The target is TraJ, a putative plasmid conjugal transfer protein from Acidiphilium, possibly just one domain of it: MDTAYPRQIRSARETRTEIVRVRCTPSERKAIEELANVTGQSLSDFVRAGALSVDIRGRVEQRAIYALADAVGHMNVLGAQLKQWQTARDGDDASAASAERVLADIEAAVRDVHEKVAAL

Our starting point is a minibinder of 74 residues: EEELFETLAKLGGKPDPEDEDSLPQIFRSLIVFAKVLEDVTGESSPVVQSLREIIEKLAENLDPEELEEILKEQ

Predicted complex (target, then binder):
């Protein structure tokens, strides 16, 4: 399906084969129908266009934020352990072994945070 | 430094992912954590360098005005 003009060009090769279902109240449906009518769009075109426009530039997906928050939370707990080690460094040999373990755990936590940030 | 650890402890725990300010708070936490870790392991350590890369990458996801505000706090 070719267009002769450089308007908003859609992917003419991808057909709409999928359905998304949304539960709404009778008043919500009526409001959506009225808005679609005012804009001269079908209900489906209006809802799809509206939903796609909510994808605002610069907005990070919520599920990625959840994953990042989990990783950072774990890292912050290790930071508290590092502080306890630093305060207790009047130390003995057990203190040195504890520091090595905490630092190794921190390195792993940092790698996890890195992966979560990359997934944003 | 003791002040950085106290600040980290106050920010400690899991950031609230539903808070509108969660991403800026995570960014602040990473900056503090990187400074603490640098003090402990040295500025050339691979883990500190990795944190700096994370911070730079995360900054791309912040509004420029928020980023400027946070960096002025440092």

The site spans two helical stretches of the target, roughly Q62 to T87 and L103 to L120. Much of it is nonpolar, including M75, I106, V110 and V117, with polar residues such as N76 and K83 alongside. The binder lays its second and third helices against this surface, while its first helix and the following loop add further contacts. Every structure and binding effect here comes from calculation, with nothing measured in the lab. We compare each new design with the best so far, which we call the working design.

## Design 1: L30E

We begin with L30E, and predicted affinity is much lower. In the starting design, L30 on the binder's second helix rests against the target's M75. With glutamate there, the complex cannot be modelled reliably. A likely reason is that a charge pays heavily to leave water, and methionine offers it no compensating partner.

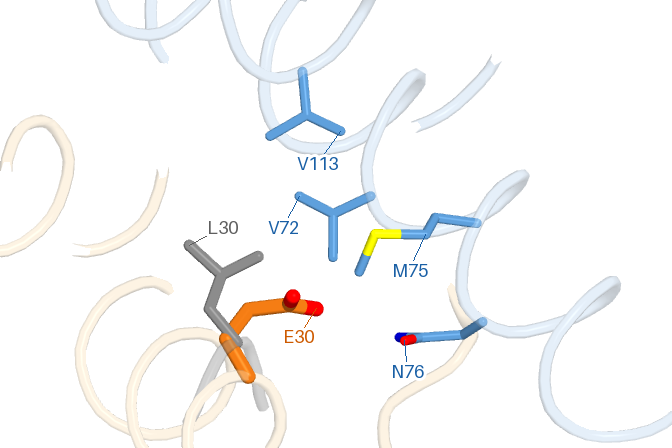
L30E is laid onto the earlier pose near V72, M75, N76 and V113, with the old side chain gray, the new one orange and target residues blue. Only one of the repeated predictions is pictured each time, with dashes for its possible hydrogen bonds; the text goes by what most predictions agree on, which may be fewer bonds.

## Design 2: F5L and F33L

The swaps F5L and F33L together rank far worse. F5, on the first helix, lies against the target's K83 and Q86, where leucine makes no lasting contact. F33, on the second helix, spans the target's M75, G79 and I106, but leucine reaches only M75. Both swaps give up a broad aromatic ring, so we cannot divide the blame from this pair.

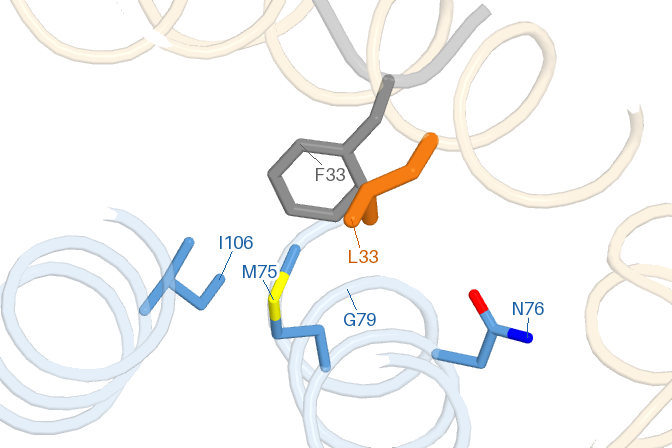
F33L is shown with the target's M75, N76, G79 and I106.

## Design 3: F33L and N61V

Pair F33L with N61V, and the binder is predicted to bind much more weakly. N61 sits on the third helix, against the target's V60 and L120. Valine might seem suited to those nonpolar neighbors, but no trustworthy arrangement emerges for us to inspect. Suspicion falls on F33L, which this design shares with the last.

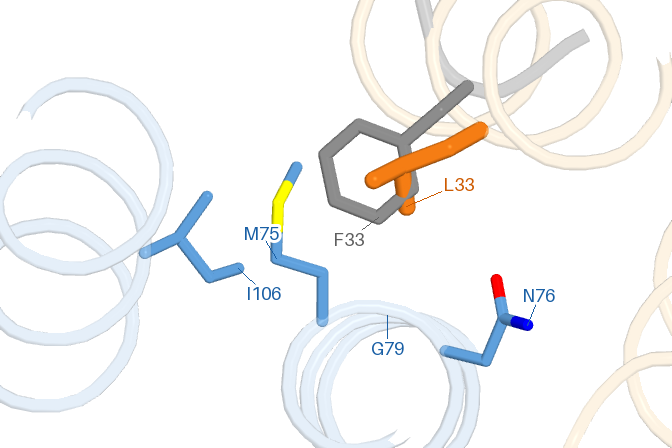
F33L is drawn beside M75, N76, G79 and I106 of the target.

## Design 4: P15M and F33G

P15M with F33G is predicted to be strongly deleterious. The binder's loop residue P15 normally nestles against the target's A69 and V72, and methionine is longer and more flexible. Glycine at 33 removes the whole side chain and tends to destabilize a helix. Either could matter, and the binder's placement is too uncertain to say which does.

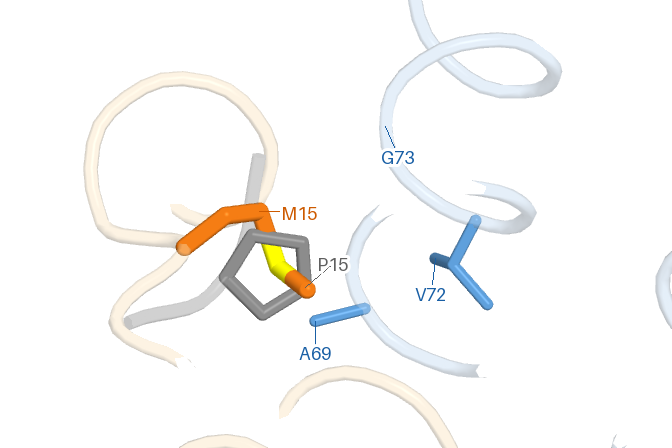
P15M is laid onto the earlier pose beside the target's A69, V72 and G73.

## Design 5: G13T and K14R

Two loop swaps, G13T and K14R, are predicted to be neutral. The backbone of G13 hydrogen bonds to the target's N76, whereas threonine only grazes that residue. Arginine keeps the positive charge of K14, along with its salt bridge to the target's D70 and its contact with A69. The loop seems to tolerate this pair, but we stay with the starting design.

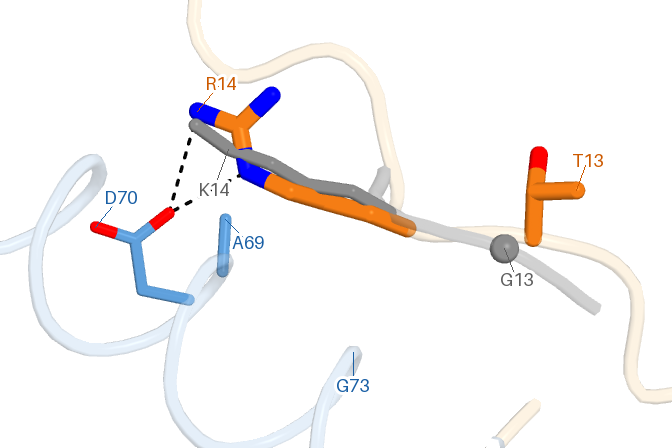
G13T and K14R appear near the target's A69, D70 and G73, with the old binder laid onto the new pose.

## Design 6: I54F

With I54F alone, the design ranks far worse. I54, on the third helix, fits among the target's V110, V113, H114 and V117. Phenylalanine leaves the binder without a dependable position on the target. Both side chains are hydrophobic, so the trouble is probably shape: a wide, rigid ring may not fit where a compact branched chain does.

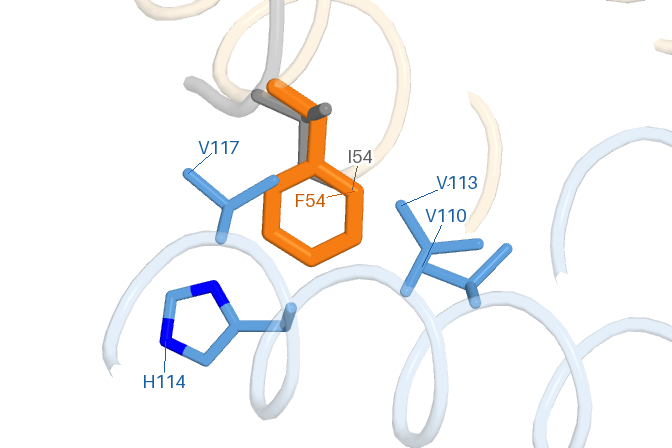
I54F is shown among the target's V110, V113, H114 and V117.

## Design 7: S22A and L71M

For S22A with L71M, predicted affinity is higher. Position 22, on the second helix, only brushes the target's I65 before and after, and position 71, on the fourth, makes no consistent contact either way. Elsewhere, the backbone of the binder's L11 gains a hydrogen bond to the target's N76, and its I26 meets A69.

Alanine favors helices more than serine does, so the benefit may be indirect, though neither swap can claim it alone. We carry both forward in the working design.

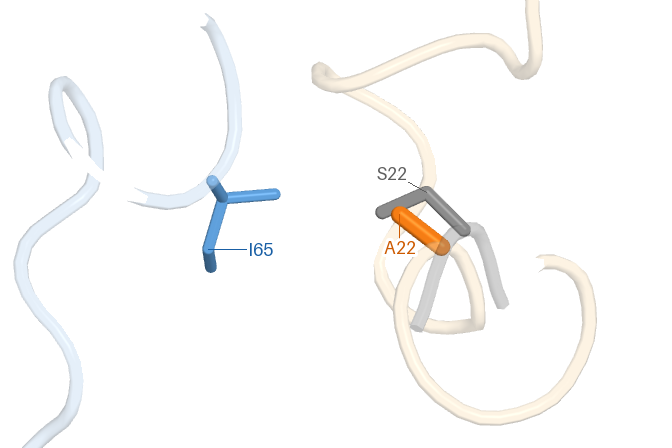
S22A is shown next to the target's I65.

## Design 8: L30F and L58I

Combining L30F and L58I ranks far worse than the working design. Phenylalanine at 30 extends beyond the target's M75 to L68, V72 and V113. Position 58, on the third helix, goes from skimming L68, V117 and L120 to resting on L68. Meanwhile, the binder's F33 loses contact with the target's G79. The added bulk may disturb the neighboring fit, and touching more of the target clearly does not guarantee a better prediction.

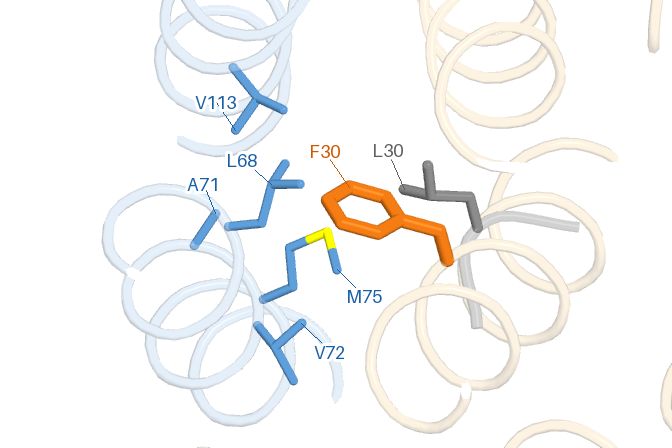
L30F is drawn with the target's L68, A71, V72, M75 and V113.

## Design 9: L30Y and K57W

With L30Y and K57W, the binder is predicted to bind far more weakly. Tyrosine brings a ring and a polar hydroxyl to the spot facing the target's M75. Tryptophan replaces a flexible third-helix lysine that lies along the target's V117. Crowding is plausible at either position, but the modelled complex is too doubtful to tell.

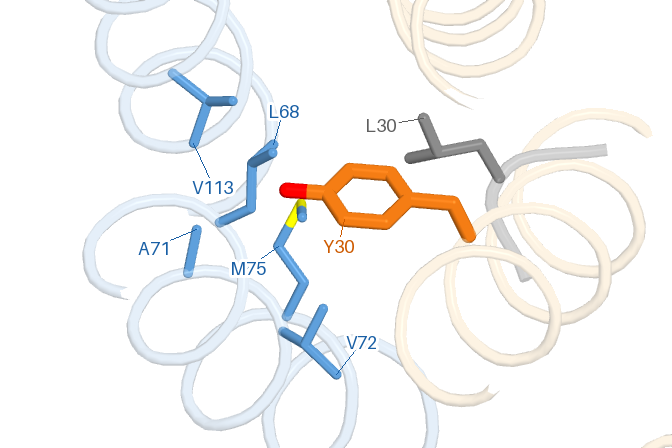
L30Y is shown near L68, A71, V72, M75 and V113 of the target.

## Design 10: P15I

The single swap P15I ranks worse. Proline sits snugly on the target's A69 and V72, while isoleucine hardly reaches them. The binder's neighboring K14 also loses its packing against A69 and D70, and P17 loses A69. Proline restricts the backbone, so it may hold this stretch of loop in a shape that suits the target helix.

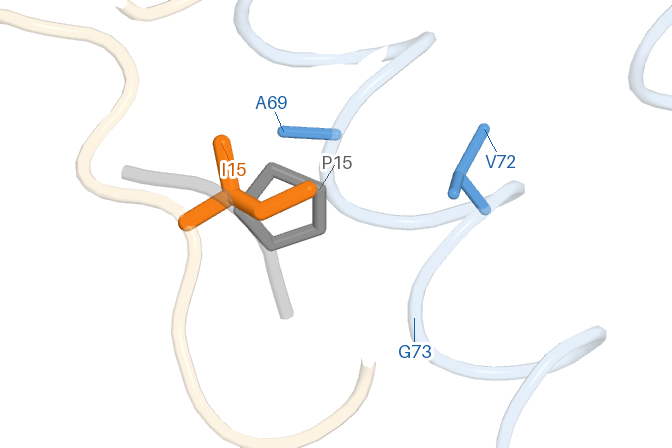
P15I appears beside the target's A69, V72 and G73.

## Design 11: A22V and K57G

A22V together with K57G leaves predicted affinity about the same. Valine, like alanine, only skims the target's I65. Glycine gives up most of the lysine's contact with the target's V117, and the binder's I26 slips away from A69. Unless the swaps offset each other, the lysine contributes little. We keep the working design.

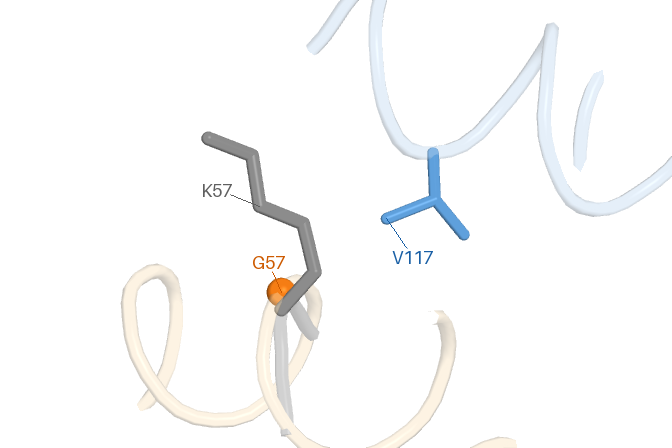
K57G is shown facing the target's V117.

## Design 12: V36F and L51Y

The pair V36F and L51Y is predicted to be highly deleterious. V36, on the second helix, has no persistent contact with the target, while L51, on the third, leans on the target's V110. Both swaps add aromatic bulk, and the binder no longer settles into a credible position. This design alone cannot tell us which ring is responsible.

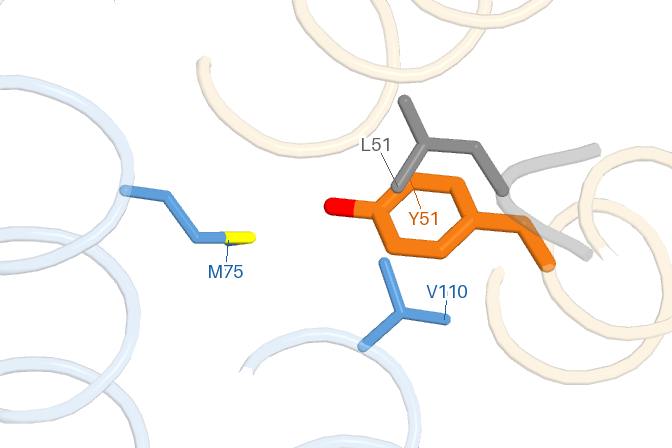
L51Y is drawn with the target's M75 and V110.

## Design 13: A22I

A22I ranks about level with the working design. Isoleucine is long enough to make real contact with the target's I65, which alanine only brushes. In exchange, the binder's P17 loses I65, and its P15 and I26 both lose A69. The gain and the losses may cancel, and alanine stays.

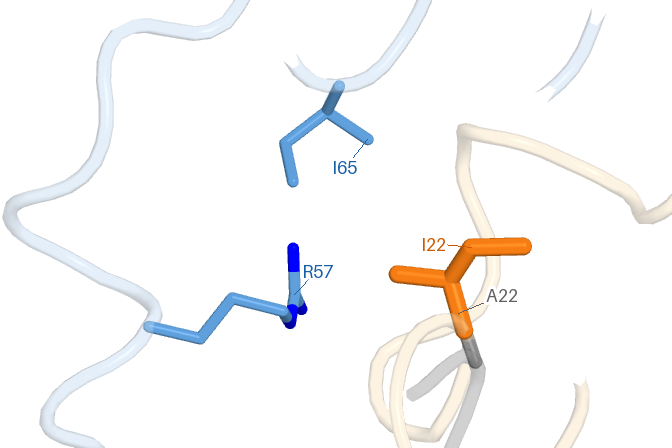
A22I is shown with the target's R57 and I65.

## Design 14: I54M

With I54M, predicted affinity is much lower. Methionine still meets the target's V113, H114 and V117, but misses V110. A new contact between the binder's V40 and the target's W85 does not make up the difference. Taken with I54F, this suggests that the site wants isoleucine's compact, branched shape, and that being hydrophobic is not enough.

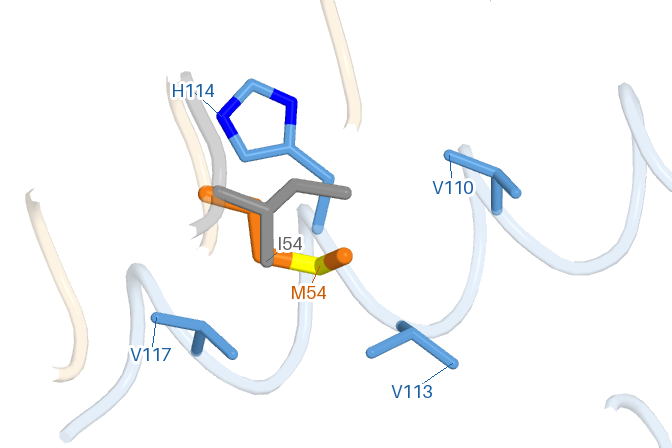
I54M sits among the target's V110, V113, H114 and V117.

## Design 15: F33L

On its own, F33L is predicted to bind much more weakly. Leucine again keeps the target's M75 but loses G79 and I106. The binder's L30 shifts from M75 to V72, and its I54 loses V117, despite new polar contacts elsewhere. The ring probably fills the space left open by the target's glycine while bridging its two helices. This swap could by itself account for the poor ranking of designs 2 and 3.

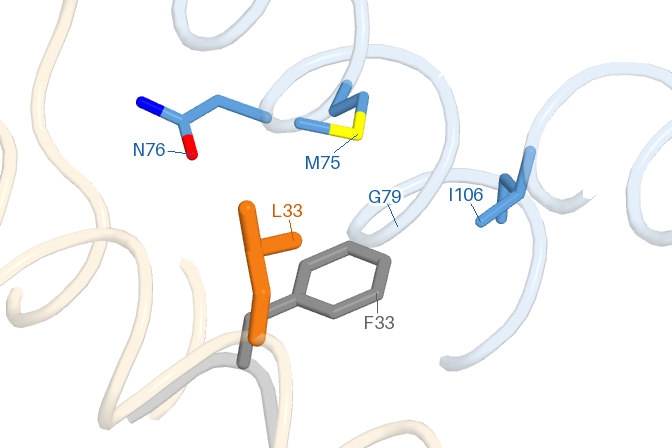
F33L is seen against the target's M75, N76, G79 and I106.

## Design 16: P17L

The loop swap P17L is predicted to be neutral. Leucine keeps proline's contacts with the target's Y66 and A69, but loses I65 and the backbone hydrogen bond to Q62. The binder's K14, P15 and L30 also shed some packing. The contacts do not explain why this costs so little, and the working design keeps its proline.

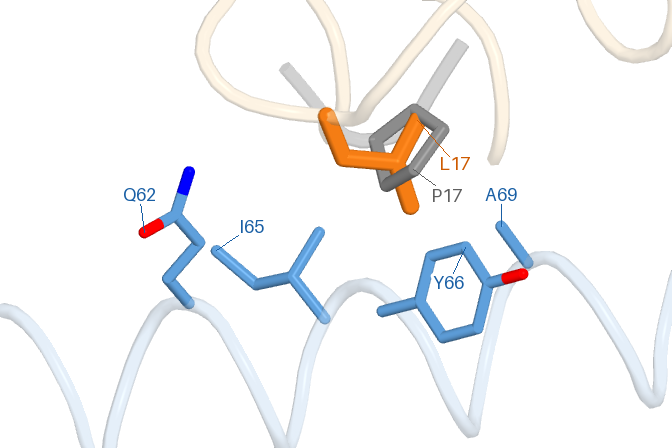
P17L is shown with the target's Q62, I65, Y66 and A69.

## Design 17: V36F

With V36F alone, the binder is predicted to bind more tightly. Valine falls short of the target, while phenylalanine reaches G79, L82 and K83. The ring appears to cover unused surface, where it can lie against leucine and the nonpolar part of the lysine side chain. We keep this swap. It also suggests that the trouble in design 12 comes from L51Y, or from having both rings at once.

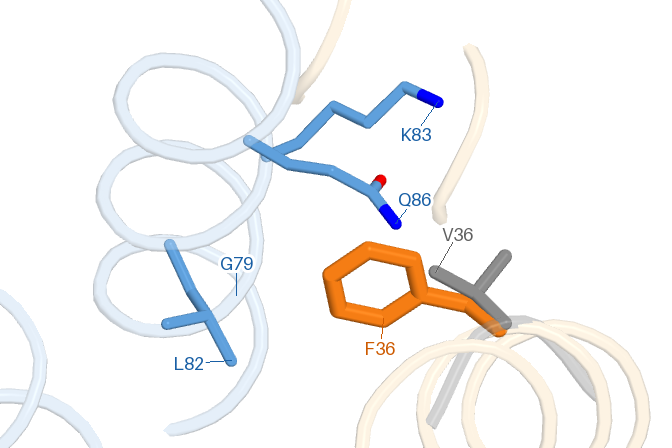
V36F is drawn with the target's G79, L82, K83 and Q86.

## The resulting binder

The best design overall carries S22A, V36F and L71M, ranks better than the start, and has a confidently predicted interface: EEELFETLAKLGGKPDPEDEDALPQIFRSLIVFAKFLEDVTGESSPVVQSLREIIEKLAENLDPEELEEIMKEQ

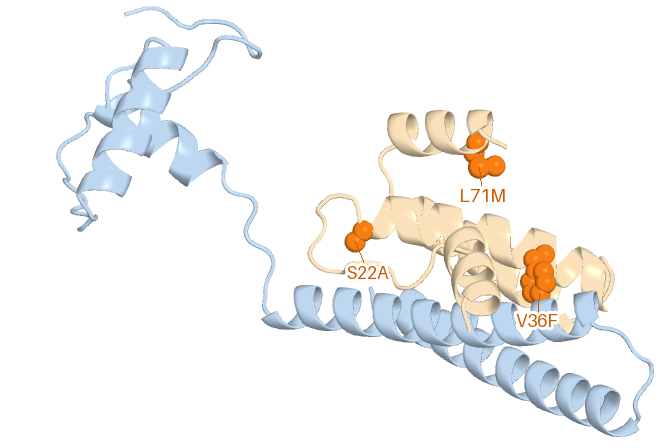
The whole final complex shows the target in pale blue and the binder in pale orange, with side chains that differ from the start as orange spheres.

So what does this target want? The predictions favor a closely fitted hydrophobic center on the binder's second and third helices. That means leucine at 30 against the target's M75, phenylalanine at 33 across M75, G79 and I106, and isoleucine at 54 among V110, V113, H114 and V117. They also favor phenylalanine at 36 to cover G79, L82 and K83 and, less directly, leucine at 51 against V110.

Around that center, the favored design keeps proline at 15 against the target's A69 and V72, and hydrogen bonds to the target's N76 from S29 and the backbones of L11 and G13. Binder positions 17 and 22 look more forgiving, as do 13, 14 and 57 in the pairs that prove neutral.

The predictions argue against a charge at 30, a smaller side chain at 33, and a bulkier or more flexible one at 54. Rings at 30 and 51 are suspect too, though they are only tried alongside other swaps. Extra bulk is favored where it reaches uncovered target surface and leaves the existing hydrophobic fit intact.